Researcher: What is the target, and where does the binder sit?

Modeller: The target is a head-tail adaptor protein. The site combines strands and loops, with aromatic, polar and positively charged side chains facing four strands of a 71-residue minibinder. Every structure and effect here is predicted, and none rests on binding measurements.

Researcher: The target sequence is: MNTQKTTVSFETFNDGLVSIHLIDDDGNAGQIRGKFRYAEKTVGAARYYEAMTAKIQVDRLIRIQYQEWLTTEYLAVIHGRVYEISQVQMIPDSLPKTSALSLHLARQREVADGIL

The starting binder is: SEKEEIARRVARRILRELRASEDLQAINAHEFKDGTIFAQVAYLNKNGEPTILHFDVDPNGEPEILSIFKI

Computed backbone of the complex, before any changes:
Amino acid sequence: MNTQKTTVSFETFNDGLVSIHLIDDDGNAGQIRGKFRYAEKTVGAARYYEAMTAKIQVDRLIRIQYQEWLTTEYLAVIHGRVYEISQVQMIPDSLPKTSALSLHLARQREVADGIL
Amino acid sequence: SEKEEIARRVARRILRELRASEDLQAINAHEFKDGTIFAQVAYLNKNGEPTILHFDVDPNGEPEILSIFKI
Repeated sequence: MNTQKTTVSFETFNDGLVSIHLIDDDGNAGQIRGKFRYAEKTVGAARYYEAMTAKIQVDRLIRIQYQEWLTTEYLAVIHGRVYEISQVQMIPDSLPKTSALSLHLARQREVADGIL
Repeated sequence: SEKEEIARRVARRILRELRASEDLQAINAHEFKDGTIFAQVAYLNKNGEPTILHFDVDPNGEPEILSIFKI
């Protein structure tokens, strides 16, 4: 089996930094739970059609290191812009194991005061 | 490369503080436009378990650990 070569190669996360936040009482991005380097991915046709069928908007798709605790209950922040996480998918057969996050810009949410 | 040598030096310092093996099993480094270096390091933790460290080094050489994940 040739999969051993692919399991020792690192996935890269060279497109930016995302912070994952608890939602505060006002519906804004509150306390940071974690920070991750991410890779930006193209929203492919299959994912686009799945989103259309489910009537879910997906503006961006990013990959980060897998985190078991990371669910759609959190908000993602990139360059001060708040995104809702509409889907989290674990991508197997990578080093490190990765999570793919489907993100939707939440124009009415902001980062709470005092959060970095 | 210079970014890899910086990343290796910082990684060994972090691993020493974590009481882990300083023999890096693999390393990947990327330098951003602002001079920040992002590194991924595969290493054996203090219990000998395969682990991945993600960290940044800012342009002044200061590290920030982002995550540690046991494989």

What do the binder mutations Gln40Leu and Glu64Asp do?

Modeller: This candidate ranks far lower. In the starting binder, Gln40 on strand 2 lies against target Phe10 and Phe13 and hydrogen-bonds to the backbone of target Glu11, while Glu64 on strand 4 forms a salt bridge with target Lys35. The candidate has no reliable placement. Leucine's side chain cannot make that hydrogen bond and aspartate has less reach, so either could be responsible.

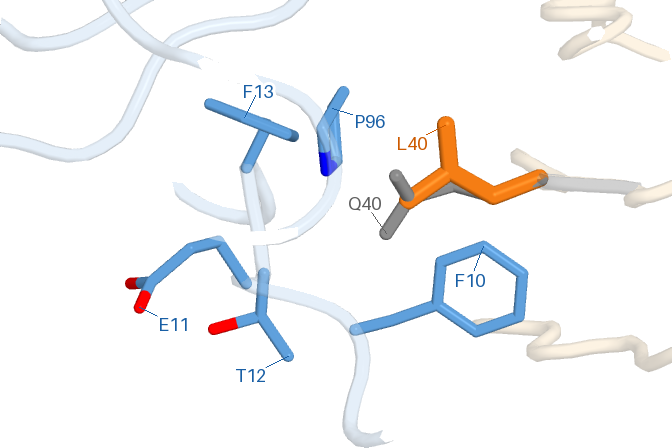
Gln40Leu overlaid on the earlier pose, with the old side chain gray, the new one orange, and target residues including Phe10, Glu11 and Phe13 blue. The close-ups each come from a single predicted structure, whose polar contacts are dashed; a bond that most other predictions lack is treated as absent in the text.

Researcher: What about Asn28Lys with Phe69Met?

Modeller: Predicted binding is essentially unchanged, so the start remains the working design. On strand 1, lysine keeps Asn28's contact with target Phe10 and adds Thr12. On strand 4, methionine keeps Phe69's contact with target Gln65 but loses Tyr66. Binder Gln40 also loses target Phe13.

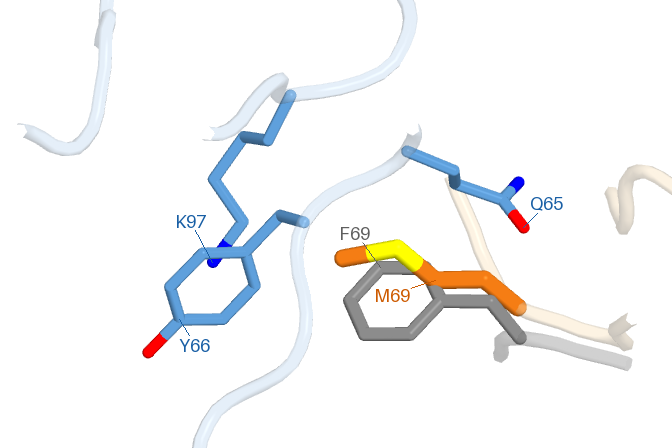
Phe69Met beside target Gln65, Tyr66 and Lys97.

Researcher: And Gln40Thr with Ala42Trp?

Modeller: Predicted binding is greatly reduced, with no dependable model of the complex. Threonine may be too short for glutamine's hydrogen bond, and tryptophan may crowd the spot on strand 2 where Ala42 just grazes target Phe10.

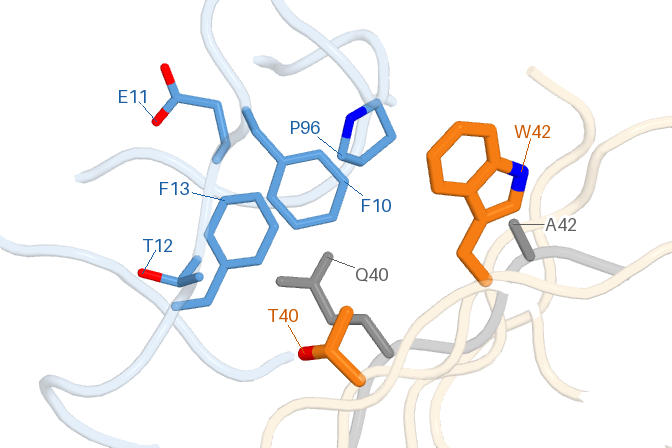
Gln40Thr and Ala42Trp near target Phe10, Glu11 and Phe13.

Researcher: How do Ala26Gly and Phe69Val fare?

Modeller: The candidate ranks higher and becomes the working design. Ala26 on strand 1 rests on target Phe10, whereas glycine only brushes it and Val8. Valine keeps target Gln65 but drops Tyr66. Elsewhere, binder Ala42 settles against target Phe10, and binder Gln40 loses target Phe13. Smaller residues may let the sheet sit differently, but neither mutation can be credited alone.

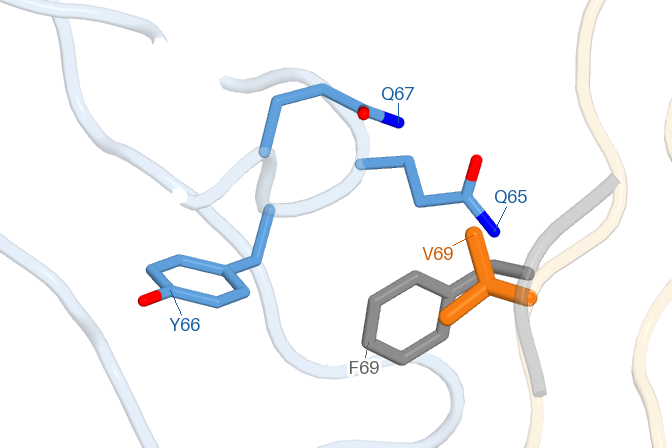
Phe69Val with target Gln65, Tyr66 and Gln67.

Researcher: What does Ala42Leu do by itself?

Modeller: Predicted binding is improved, and the mutation is carried forward. Both side chains contact target Phe10, but the larger leucine probably covers more of its nonpolar ring.

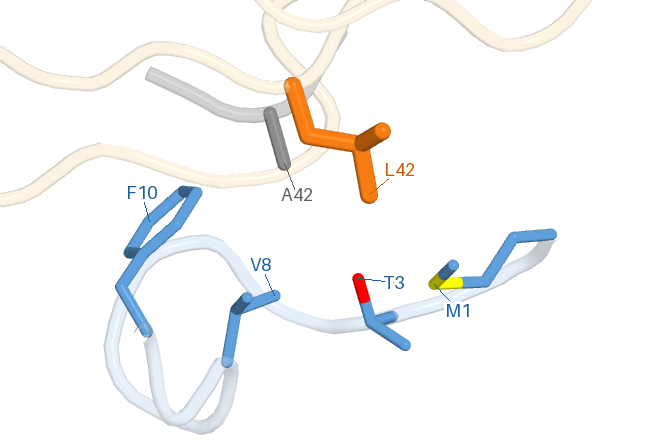
Ala42Leu near target Val8 and Phe10.

Researcher: What about Phe38Ile with Leu42Arg?

Modeller: Together they are predicted to be very harmful, leaving the binder's position uncertain. Phe38 on strand 2 lies against target Phe13 and Arg37, both good partners for an aromatic ring. Isoleucine removes that ring, while arginine puts a charge where leucine meets target Phe10.

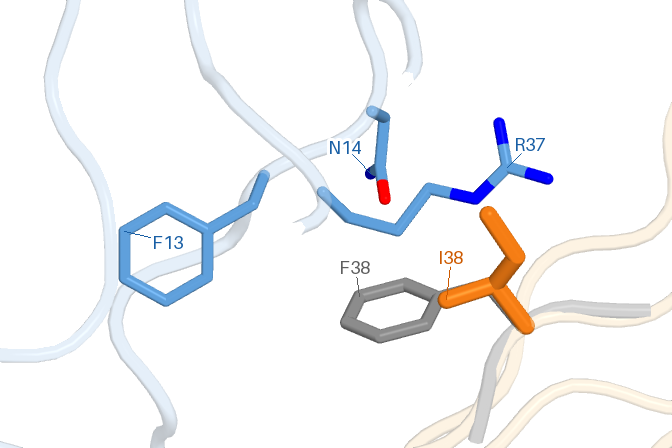
Phe38Ile overlaid on the earlier pose, with target Phe13, Asn14 and Arg37.

Researcher: And Tyr43Phe?

Modeller: It is predicted to be harmless, but the working design stays as it is. Neither side chain at this strand 2 position steadily touches the target, which may be why the hydroxyl matters little.

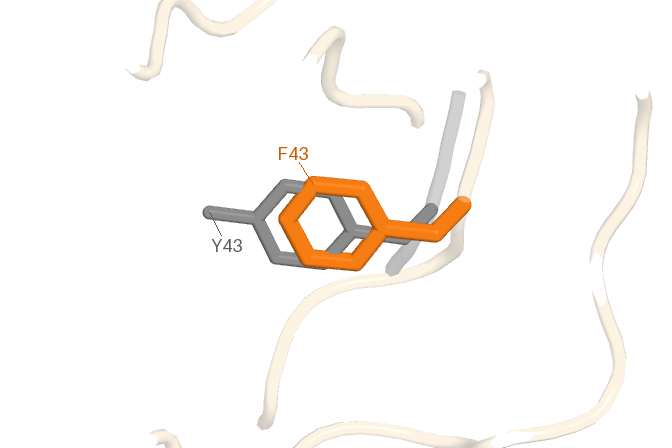
Tyr43Phe, with no target residue near enough to draw.

Researcher: What happens with Ile52Gly and Val69Phe?

Modeller: Predicted binding is improved, and both join the working design. Ile52 on strand 3 contacts target Leu95 and Pro96, which glycine gives up. The restored Phe69 keeps target Gln65 and now reaches Pro96, rather than Tyr66 as at the start. Removing isoleucine may make room for the ring, though the two effects are not separated.

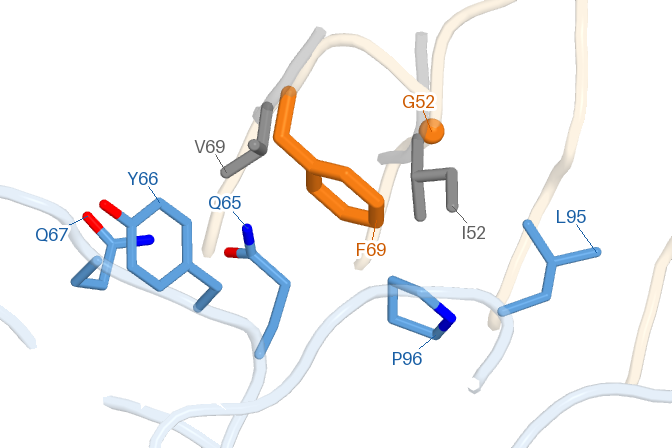
Val69Phe and Ile52Gly near target Gln65, Leu95 and Pro96.

Researcher: How about Ser67Asn?

Modeller: It ranks about level and is not kept. Ser67 on strand 4 hydrogen-bonds to target Gln65, while asparagine leans on target Phe36 instead. The working design's contacts from Leu42 to target Val8 and from Leu66 to target Lys35 also go. The serine's hydrogen bond therefore seems replaceable.

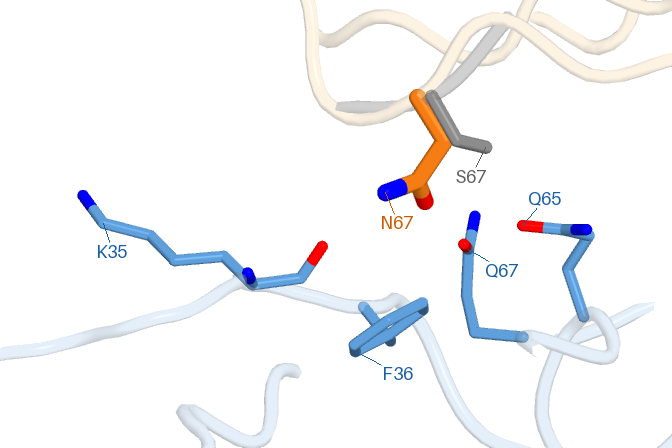
Ser67Asn among target Lys35, Phe36 and Gln65.

Researcher: And Phe38Asp with Val41Ile?

Modeller: That candidate ranks far lower and has no trustworthy pose. Aspartate might seem a match for target Arg37, but it cannot replace a ring against target Phe13. Val41 on strand 2 only skims target Phe10, so the lost ring is the likelier cause.

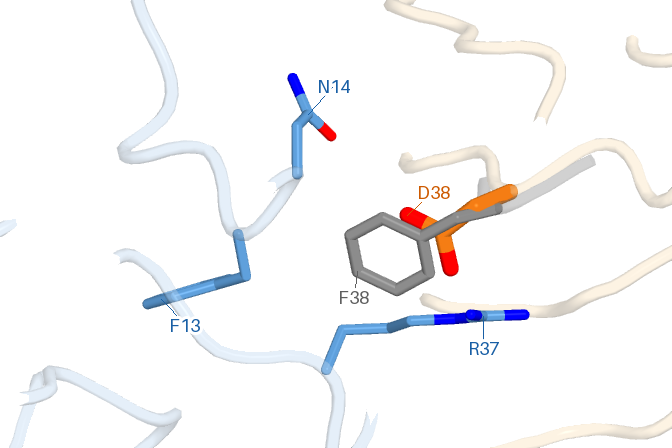
Phe38Asp beside target Phe13, Asn14 and Arg37.

Researcher: What if Phe38Asp comes with Asp23Trp?

Modeller: Predicted binding is again greatly reduced, with no reliable placement. Asp23 sits in a binder loop without a steady target contact. The shared Phe38Asp is the natural suspect, although it never appears alone.

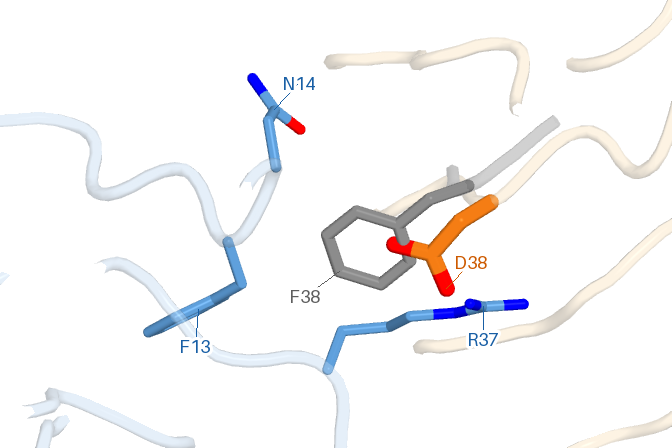
Phe38Asp with target Phe13, Asn14 and Arg37 around it.

Researcher: What do Phe32Pro and Leu66Phe do?

Modeller: The pair ranks far lower. Phe32 on strand 1 contacts target Asn14 and Arg37, and proline keeps only Arg37. On strand 4, Phe66 adds target Leu17 and Arg37 to leucine's contact with Lys35. Binder Gln40 regains target Phe13, while binder Leu42 loses target Val8. Proline lacks a backbone amide hydrogen and may disturb the strand enough to outweigh the gains.

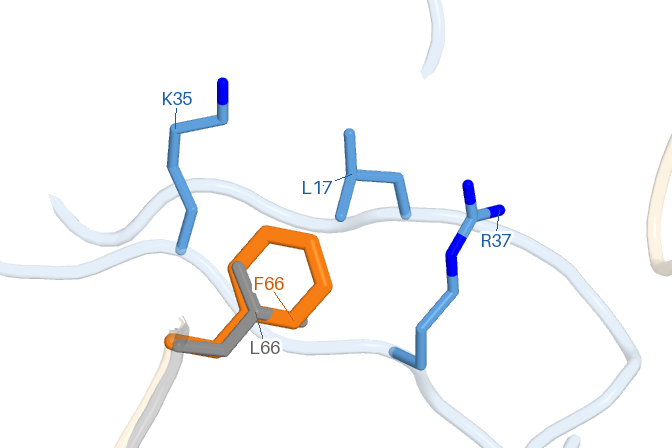
Leu66Phe near target Leu17, Lys35 and Arg37.

Researcher: And His54Leu alone?

Modeller: It is predicted to be very harmful. His54 on strand 3 touches target Phe13 and Gln65, whereas leucine touches only Phe13. Binder Leu66 loses target Lys35, though binder Gln40 gains a hydrogen bond to the backbone of target Phe13. A flat, polar ring probably suits this mixed aromatic and polar spot better than a purely nonpolar side chain.

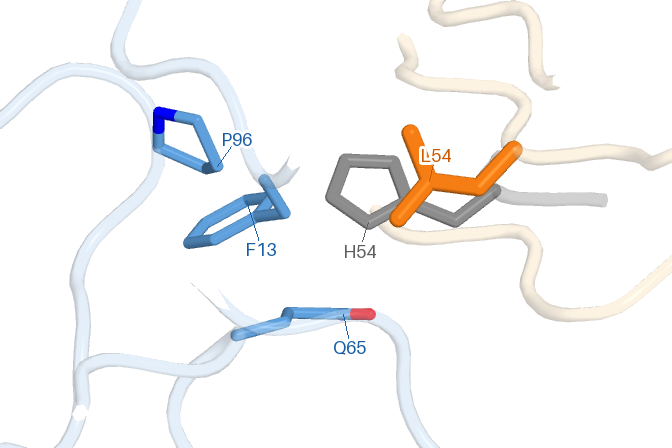
His54Leu with target Phe13, Gln65 and Pro96.

Researcher: How does His30Asn with Phe38Gln fare?

Modeller: It ranks far lower, and no clear pose emerges. His30 on strand 1 normally meets target Asn14, and Phe38 covers target Phe13 and Arg37. Both rings become amides, so either loss could contribute.

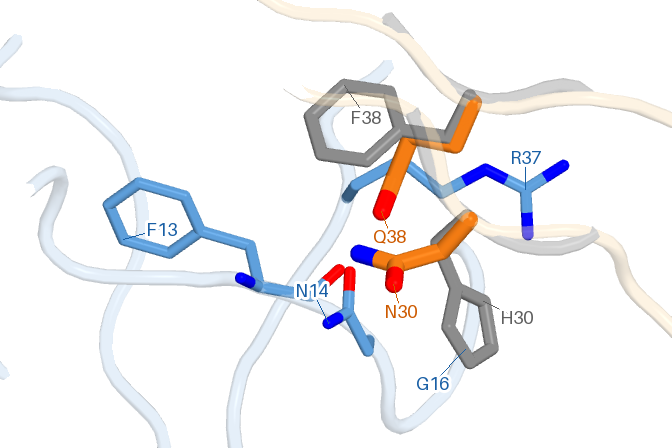
Phe38Gln and His30Asn overlaid on the earlier pose, near target Phe13, Asn14 and Arg37.

Researcher: What about Phe38Pro with Gln40Tyr?

Modeller: Predicted binding is sharply reduced, and the complex cannot be modelled with confidence. Proline removes the aromatic ring and may distort strand 2, while tyrosine is unlikely to reproduce glutamine's hydrogen bond to target Glu11.

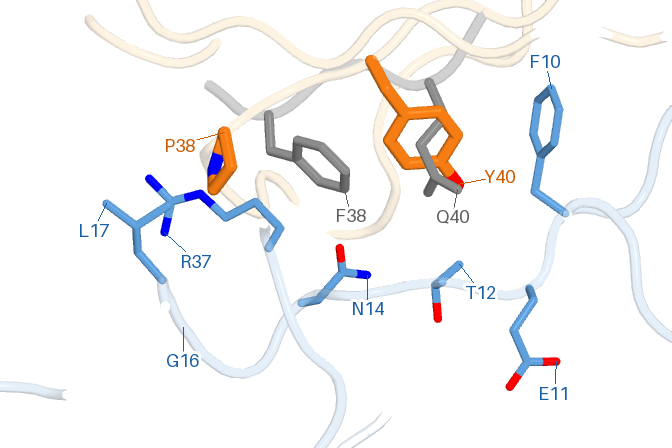
Gln40Tyr and Phe38Pro overlaid on the earlier pose, near target Phe10, Glu11 and Arg37.

Researcher: And Gln40Val with Phe69Lys?

Modeller: This combination is predicted to be very harmful, with no settled placement. Valine's side chain cannot hydrogen-bond to target Glu11, and lysine replaces the ring against target Gln65 and Pro96 with a flexible, charged chain.

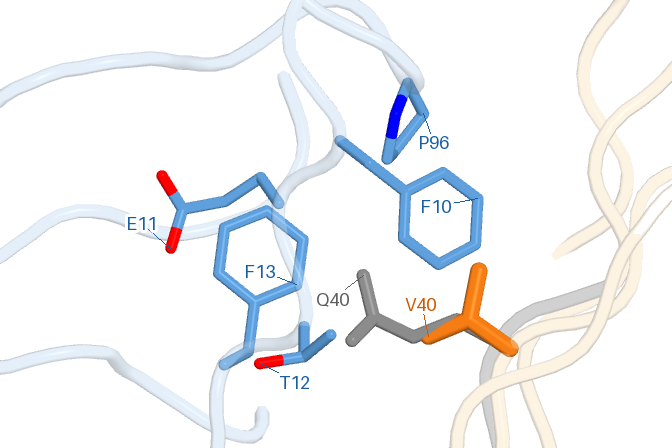
Gln40Val beside target Phe10, Glu11 and Phe13.

Researcher: What happens with Ser67Arg and Ile71Phe?

Modeller: The candidate ranks lower. Arginine keeps the hydrogen bond to target Gln65 and adds contact with Phe36. At the binder's tail, Ile71 touches target Leu95, and phenylalanine also reaches Phe10 and Pro96. Binder Asn28 and Gln40 gain target Thr12, and Gln40 bonds to the backbone of target Phe13. However, binder Leu42 loses target Phe10, and binder Leu66 loses target Lys35. Those losses may outweigh the gains, but the contacts give no clear explanation.

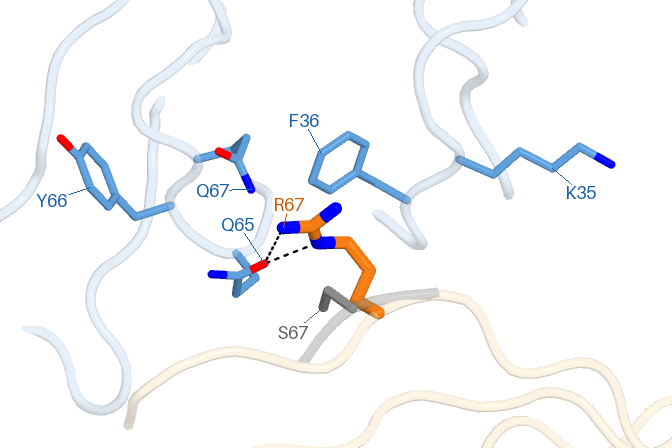
Ser67Arg among target Lys35, Phe36 and Gln65.

Researcher: What does Glu64Ala do?

Modeller: Predicted binding is reduced. Alanine gives up the salt bridge to target Lys35 and makes no lasting contact of its own. Binder Leu66 also loses that lysine, and binder Leu42 loses target Val8. The charge pair probably helps hold strand 4 against the target.

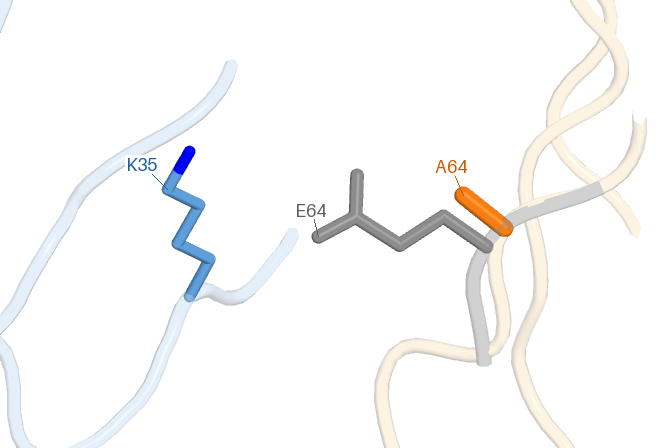
Glu64Ala beside target Lys35.

Researcher: And Gln40Ile with Leu66Gln?

Modeller: That candidate ranks far lower, without a dependable pose. Isoleucine cannot supply the side-chain hydrogen bond to target Glu11, and glutamine makes Leu66's spot against target Lys35 more polar. The other Gln40 candidates point toward the first explanation without isolating it.

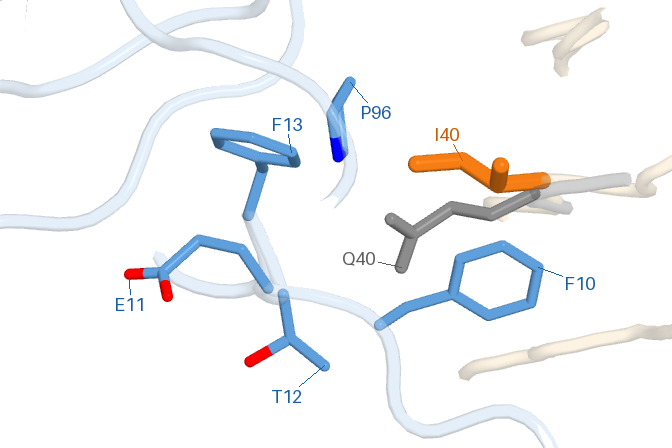
Gln40Ile overlaid on the earlier pose, with target Phe10, Glu11 and Phe13.

Researcher: Which design is best overall?

Modeller: The working design with Ala26Gly, Ala42Leu and Ile52Gly, and with position 69 back to phenylalanine. It ranks far higher than the start, and its interface is confidently predicted.

Its sequence is: SEKEEIARRVARRILRELRASEDLQGINAHEFKDGTIFAQVLYLNKNGEPTGLHFDVDPNGEPEILSIFKI

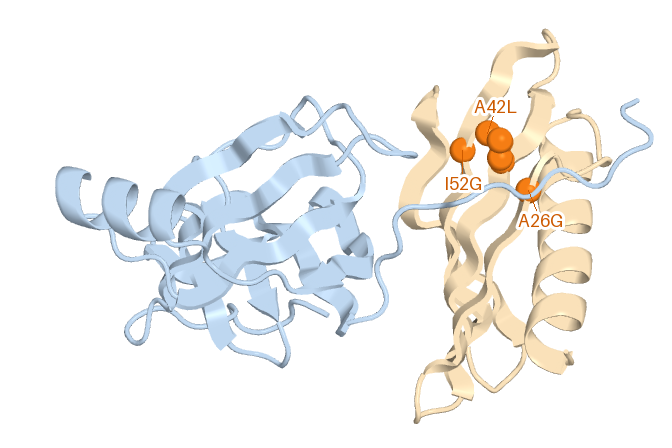
The whole final complex, with the target pale blue, the binder pale orange, and side chains that differ from the start as orange spheres.

Researcher: So what does this target want from a binder?

Modeller: The predictions favor a sheet that covers target Phe10 and Phe13 while matching the polar groups around them. On the binder, that means a nonpolar leucine at 42 against target Phe10, histidine at 54 beside target Phe13 and Gln65, and glutamate at 64 for target Lys35. Single mutations support all three.

They also favor an aromatic Phe38 against target Phe13 and Arg37, and Gln40 reaching the backbone of target Glu11. Every candidate replacing either ranks far lower, though each carries a second mutation. Glycines at 26 and 52 and a Phe69 ring on target Pro96 have support only in combination. Binder His30 and Phe32 cover target Asn14, and binder Asp56, never varied, forms a salt bridge with target Arg37.

The predictions argue against proline in the strands, charges in place of the nonpolar residues at 38, 42 and 69, and adding bulk for extra contacts at the expense of existing ones.